Mutating a nanobody against FadD13

The target was FadD13, a long-chain-fatty-acid–CoA ligase from Actinomycetes, and the sequence used may represent just one of its domains.

Target sequence: MSGRDDEMIVSGGENVFPAEVEDLISGHPDVVEAAAIGVDDKEFGARLRAFVVKKPGADLDEDTIKQYVRDHLARYKVPREVIFLDELPRNPTGKVLKRELRKL

The binder was a nanobody of 123 residues.

Starting sequence: EVKLVESGGGLVQPGGSLRLSCAASGGNFRLSVMGWYRQTPGKQRDLVADILDESWIMYGDSVKGRFTISRDNTKNTVYLQMNSLKPEDTAVYYCARDDYSSPRTGTSNYKYWGQGTQVTVSS

Predicted structure:
Amino acid sequence: MSGRDDEMIVSGGENVFPAEVEDLISGHPDVVEAAAIGVDDKEFGARLRAFVVKKPGADLDEDTIKQYVRDHLARYKVPREVIFLDELPRNPTGKVLKRELRKL
Amino acid sequence: EVKLVESGGGLVQPGGSLRLSCAASGGNFRLSVMGWYRQTPGKQRDLVADILDESWIMYGDSVKGRFTISRDNTKNTVYLQMNSLKPEDTAVYYCARDDYSSPRTGTSNYKYWGQGTQVTVSS
Repeated sequence: MSGRDDEMIVSGGENVFPAEVEDLISGHPDVVEAAAIGVDDKEFGARLRAFVVKKPGADLDEDTIKQYVRDHLARYKVPREVIFLDELPRNPTGKVLKRELRKL
Repeated sequence: EVKLVESGGGLVQPGGSLRLSCAASGGNFRLSVMGWYRQTPGKQRDLVADILDESWIMYGDSVKGRFTISRDNTKNTVYLQMNSLKPEDTAVYYCARDDYSSPRTGTSNYKYWGQGTQVTVSS
């Protein structure tokens, strides 16, 4: 199971687990790490927003990440937004702090 | 039944413009992924562009910056504005549609297709 029920969003009536999308994106050779959160969407209820840390010097953009996801996962799992960061916010134990990502 | 009807194709000189339209009927248009694909004889259909909403628009590399996809959910219609046309853009252009909830993956894997409209770019 690539996610838990408490980390699931419902988008357009479909269950989406951010962890599944995070795992795929993190497997891209030019990606250091990735995180995804659900955000409210008027039409679909929720949509996925991804945050990506790319390797130094990589020529990686939002469209490339979206295309990578749609090549491997169903269309409703494709992030609507991809935001590039220098690093993901983490607590002292090393866990990604998704509440900090929601502020961005 | 889902039905897709393309229009707006034609003959145009290099550097010219055309606007394609695809009228859709059936199903829930607002919850559909709509796209434009093109095909030359003997080749597979290539992605030109597809759209769900303003936050999910994809373009094929060869058309980025020249073509713009848009949709009007009140008219159940998707459009392709094609500018700076080149002879390489000559093809039959197909409207494509799939449901948002479809498990299909990949760029050319759509459930519903129109009959196509010919675009010819030549001097």

The site on the target combined helical residues, including K66, R70, R75 and Y76, with S11 and E14 in strands and E43, F44 and R80 in loops. It offered both charges and aromatic surfaces, and all three of the nanobody's binding loops, CDR1 to CDR3, reached it. Numbering runs sequentially along each chain and follows no antibody scheme.

Every structure and outcome here was computed, and none was measured in an experiment. Each candidate was made from, and compared with, the incumbent, meaning the best design up to that point.

The first candidate combined I57Y in CDR2 with D98Y in CDR3, and was predicted to hold the target far less firmly. The binder's I57 had only grazed the target's D63, whereas D98 had formed a salt bridge with the target's R75. The variant had no reliable pose. Tyrosine cannot supply aspartate's negative charge, so losing that bridge was a plausible cause.

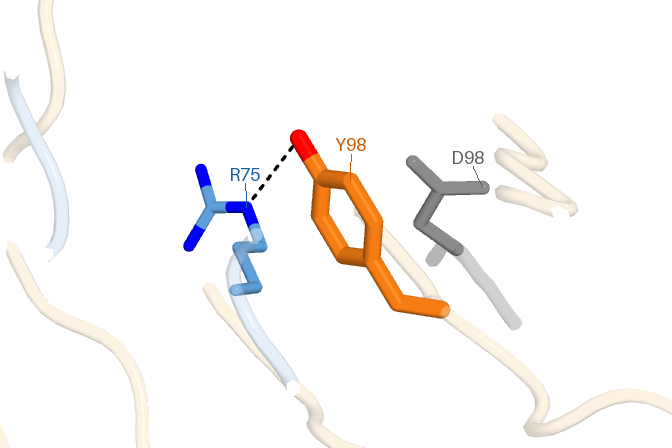
D98Y is shown beside the target's R75, with the old side chain gray, the new one orange and the target's residue blue. In every panel, a dashed line is a polar contact in that particular model; a bond that most other predictions lack is treated as absent in the text.

In the L52D and I57Y variant, the modelled hold was much weaker. Both mutations lay in CDR2, where L52 had rested against the target's F44. No dependable pose emerged, but a charged aspartate would be a poor substitute for leucine against a nonpolar ring.

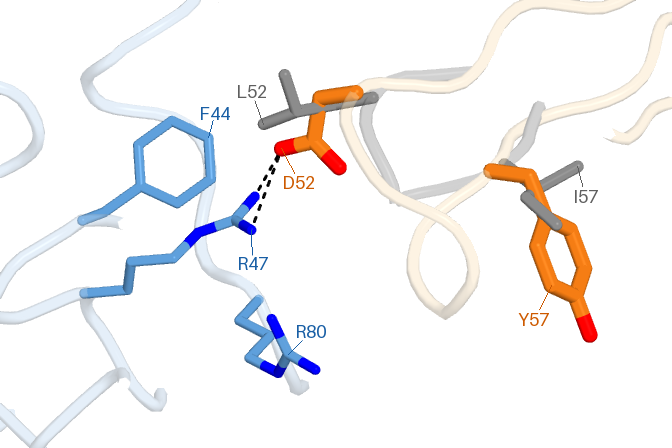
L52D and I57Y are shown with the target's F44, R47 and R80.

Given L31N in CDR1 and S102F in CDR3, the binder was expected to bind far worse. L31 had also leaned on the target's F44, while S102 had skimmed its A74, R75 and Y76. With the new pose uncertain, either lost nonpolar contact or crowding by phenylalanine could have been responsible.

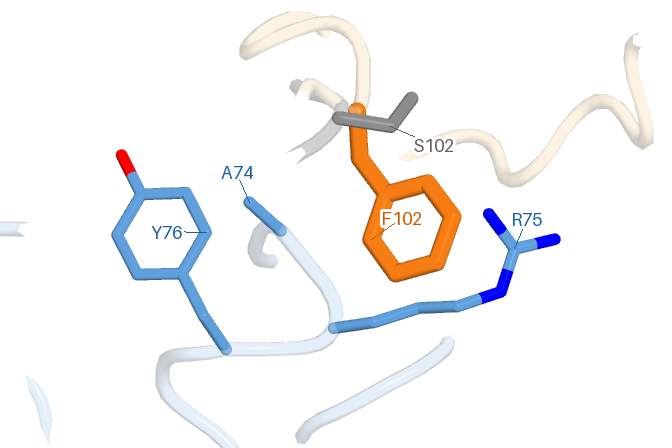
S102F is overlaid on the incumbent's pose near the target's A74, R75 and Y76.

With D98F and Y110I in CDR3, the binder was predicted to grip much less firmly. Both original residues had engaged the target's R75, one by charge and the other by packing. The candidate could not be placed with confidence, but it had given up an acid and a tyrosine, both natural partners for arginine's flat, positive tip.

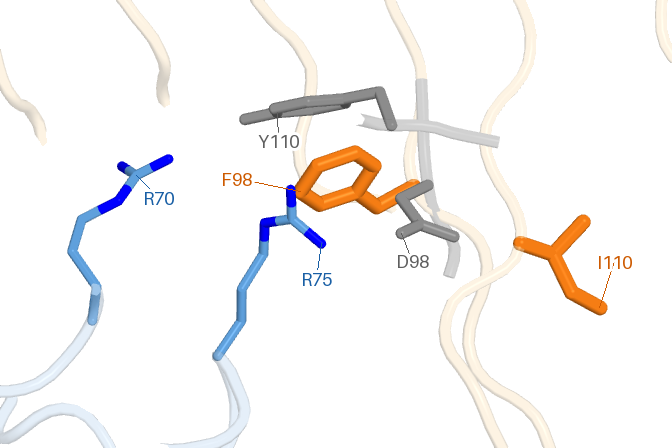
Y110I and D98F are overlaid on the incumbent's pose beside the target's R70 and R75.

In the Y100H and S101A variant, the computed hold was far weaker. In CDR3, Y100 had hydrogen-bonded to the target's S11 and R80 and nestled against S11, G12, F44 and Y76, while the binder's S101 had met the target's E14. The new contacts were unresolved, although the shorter histidine probably could not span all of tyrosine's partners.

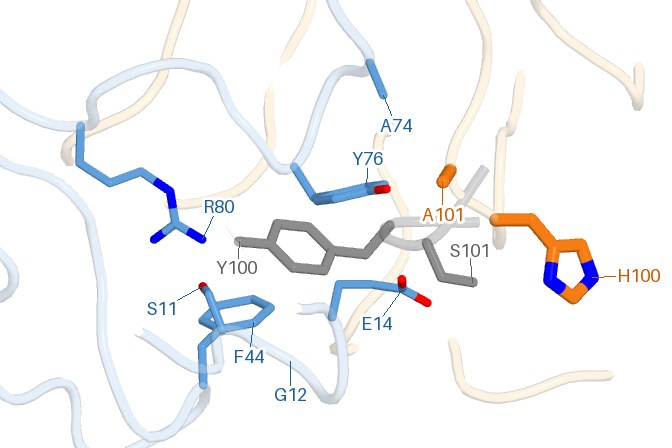
Y100H and S101A are overlaid on the incumbent's pose among the target's S11, E14, F44, Y76 and R80.

Given W56Y in CDR2 and Y110D in CDR3, the binder was expected to bind much worse. W56 had lain against the target's R75 and V78, and Y110 against R75 as well. No trustworthy pose was found. Shrinking one aromatic side chain and removing another may have cost more than an extra acid could repay.

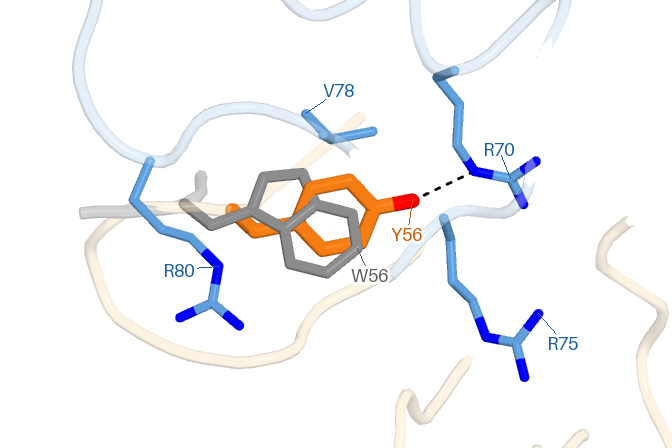
W56Y is shown with the target's R70, R75, V78 and R80.

With D50Y and L52W in CDR2, the modelled binder held the target far less firmly. D50 had made a salt bridge with the target's R70, and L52 had touched its F44. The variant's placement was uncertain, leaving lost charge pairing and excess bulk as possible causes.

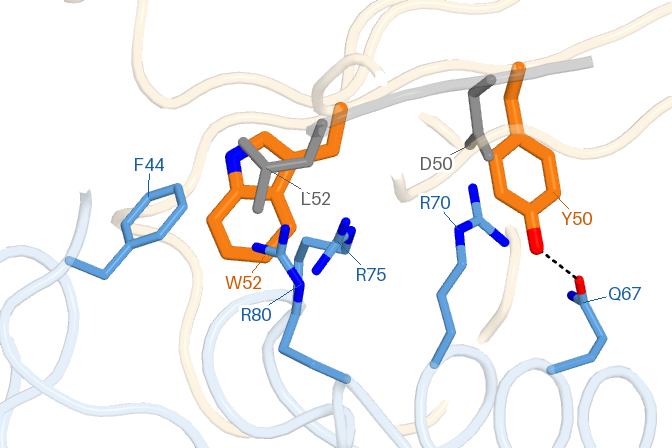
L52W and D50Y are shown with the target's F44, Q67, R70, R75 and R80.

In the G106W and N109Y variant, the predicted hold was weaker. In CDR3, G106 had made a backbone-to-backbone hydrogen bond with the target's R70, and both G106 and N109 had hydrogen bonds to R75 involving backbone atoms. W106 merely brushed R75, and Y109 found no lasting partner. Elsewhere, S101 gained a hydrogen bond to the target's E14 and M58 lost contact with its K66. Having no side chain, glycine probably allowed a close approach that tryptophan blocked.

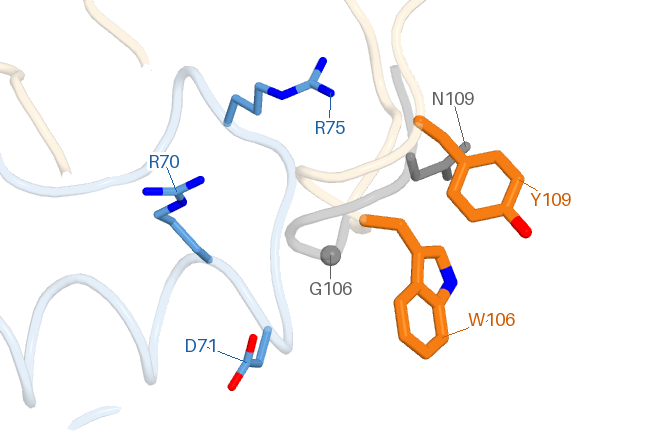
G106W and N109Y are shown with the target's R70, D71 and R75.

Given P103E and R104E in CDR3, the binder was expected to bind better. P103 had scarcely reached the target's A74, whereas E103 lay against Y76 and hydrogen-bonded to it, despite the like charge of the target's E14 nearby. Position 104 kept only glancing contacts, and Y100 gained contact with E14. The new bond may have helped, as may a more negative loop beside an arginine-rich site. This candidate replaced the starting design as the incumbent, carrying both mutations forward.

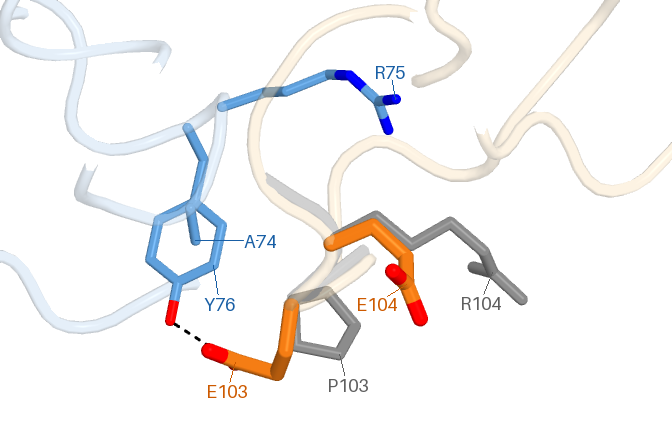
P103E and R104E are shown with the target's A74, R75 and Y76.

With R30Y in CDR1 and G106R in CDR3, the binder was predicted to hold far less firmly. Y30 still touched the target's E43, but lacked R30's salt bridge and its hydrogen bond to the E43 backbone. R106 lost glycine's hydrogen bonds to the target's R70 and R75. Either loss could have mattered.

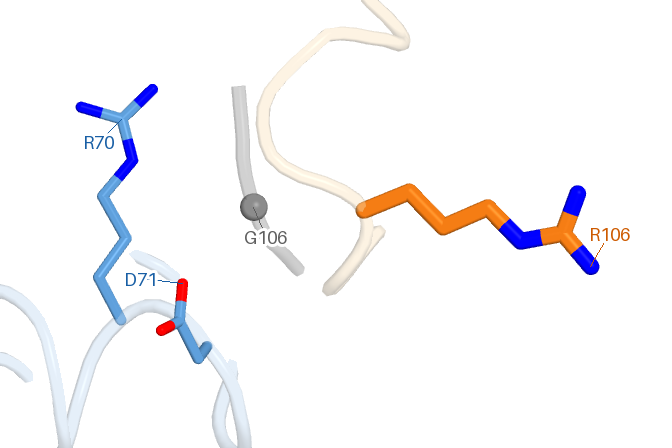
G106R is shown with the target's R70 and D71.

In the W56Y and T105P variant, the modelled hold was weaker. The incumbent's W56 had contacted the target's R70, R75, V78 and R80 and hydrogen-bonded to the R75 backbone. Tyrosine retained only V78 and R80. In CDR3, P105 kept threonine's contacts with the target's H72 and L73, so the smaller ring at 56 seemed the likelier cause.

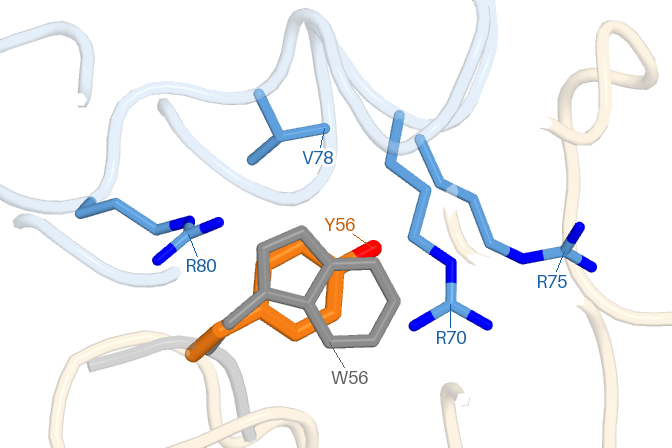
W56Y is shown among the target's R70, R75, V78 and R80.

Given G106I and Y110F, the binder was expected to bind far worse. F110 preserved the contact with the target's R75, and D98 gained packing there, but I106 lost both of glycine's hydrogen bonds and Y100 parted from the target's E14. Three chemically different replacements had now broken the same bonds at 106, suggesting that the position had little room for a side chain.

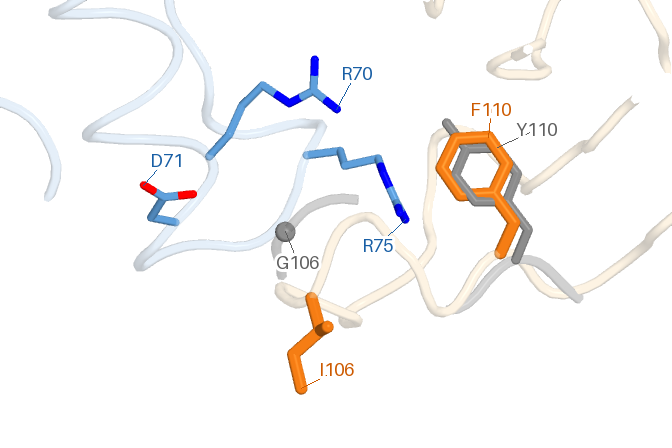
G106I and Y110F are shown with the target's R70, D71 and R75.

With S102N and Y110R in CDR3, the binder was predicted to hold much less firmly. S102 had made only faint contacts, while Y110 had rested on the target's R75. An arginine at 110 might have repelled R75, although there was no reliable pose to check this against.

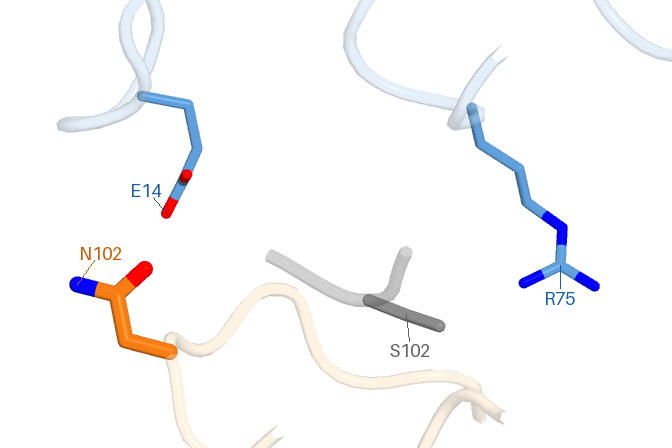
S102N is overlaid on the incumbent's pose near the target's E14 and R75.

In the W56Q and E103V variant, the computed hold was far weaker. Like tyrosine before it, Q56 kept the target's V78 and R80 but lost R70 and R75. V103 gave up the hydrogen bond and packing with the target's Y76. Added contact between Y100 and the target's R80 apparently could not offset losses in two loops.

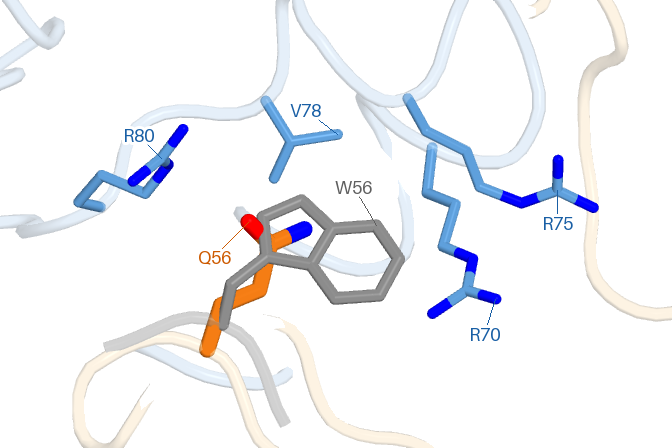
W56Q is shown with the target's R70, R75, V78 and R80.

Given E104Y and T105F in CDR3, the binder was expected to bind much worse. Position 104 remained peripheral, F105 added the target's D71 to H72 and L73, and Y100 lost contact with the target's E14. These small shifts did not explain so large a drop. Lost negative charge or two bulky neighbours straining the loop may have contributed.

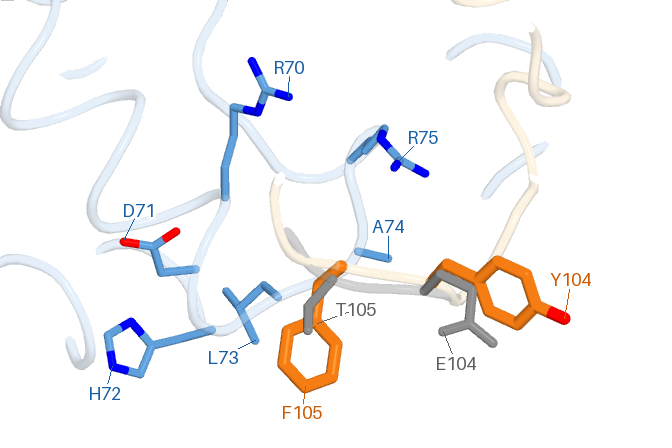
T105F and E104Y are shown along the target's stretch from R70 to R75.

With M58F in CDR2 and T105P in CDR3, the binder was predicted to hold the target more firmly. The incumbent's M58 had touched the target's Q67 and R70, and F58 also reached K66, plausibly because a flat ring suited the hydrocarbon stems of these side chains. P105 kept the target's H72 and L73 and may have stiffened the loop. D98 gained packing against the target's R75, while W56 lost it against R70. T105P had also appeared in a losing pair, and neither mutation was tested alone, so the credit could not be divided. Both passed into the new incumbent.

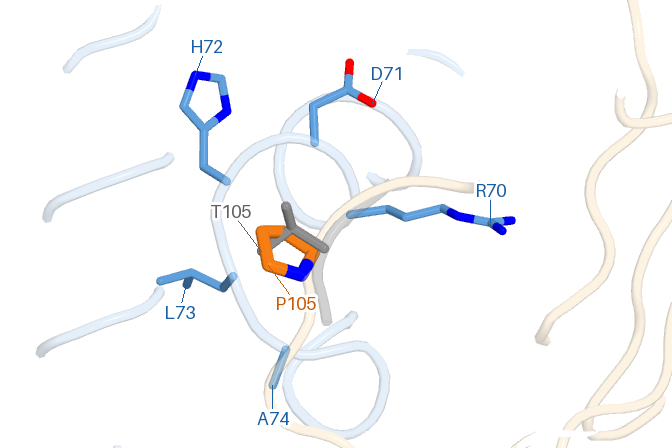
T105P is shown along the target's stretch from R70 to A74.

In the F58Q and Y100W variant, the predicted hold was far weaker. Q58 made no persistent contact. W100 kept a hydrogen bond to the backbone of the target's S11 and reached R75, but lost tyrosine's other hydrogen bonds to S11 and R80. Although L52 gained contact with the target's R80, S55 lost it, S101 left the target's E14, and W56 lost its bond to the R75 backbone. The larger ring may have unsettled its surroundings, compounding the loss at 58.

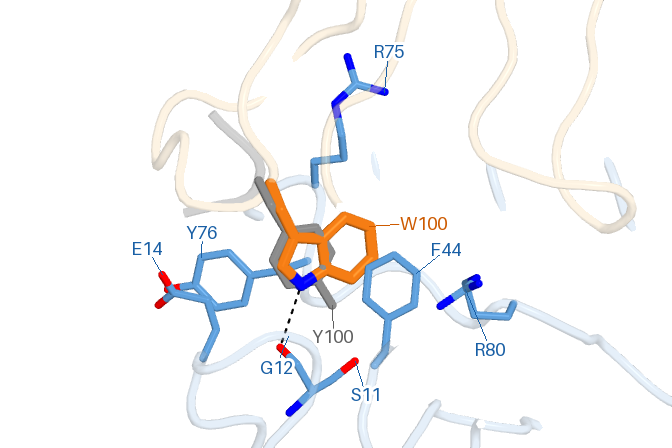
Y100W is shown with the target's S11, G12, E14, F44, R75, Y76 and R80.

The best design overall carried M58F, P103E, R104E and T105P. It was predicted to bind far better than the starting nanobody, with a confidently modelled interface.

Final sequence: EVKLVESGGGLVQPGGSLRLSCAASGGNFRLSVMGWYRQTPGKQRDLVADILDESWIFYGDSVKGRFTISRDNTKNTVYLQMNSLKPEDTAVYYCARDDYSSEEPGTSNYKYWGQGTQVTVSS

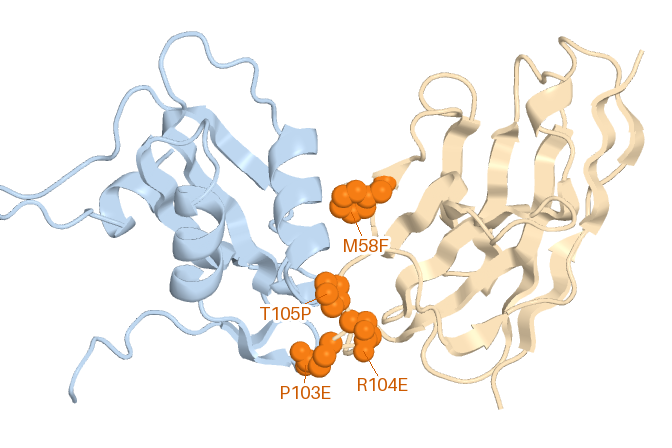
The whole final complex is shown with the target pale blue, the binder pale orange and the mutated side chains as orange spheres.

Because mutations came in pairs, the preferences of single positions remained inferences. The predictions favored binder acids facing the target's arginines, with D50 at R70, D98 at R75 and the unmutated D53 at R80, plus the binder's R30 opposite E43. They favored leucines at binder positions 31 and 52 against the target's F44, tryptophan at 56 and tyrosine at 110 around R75, tyrosine at 100 for both packing and hydrogen bonding, and glycine at 106 for a close backbone approach. Predicted gains came with glutamates at 103 and 104, and with phenylalanine at 58 alongside proline at 105. The predictions argued against trading salt bridges for aromatic rings, putting polar residues in place of the leucines, resizing the rings at 56 and 100, placing a charge at 110, or adding bulk at 106.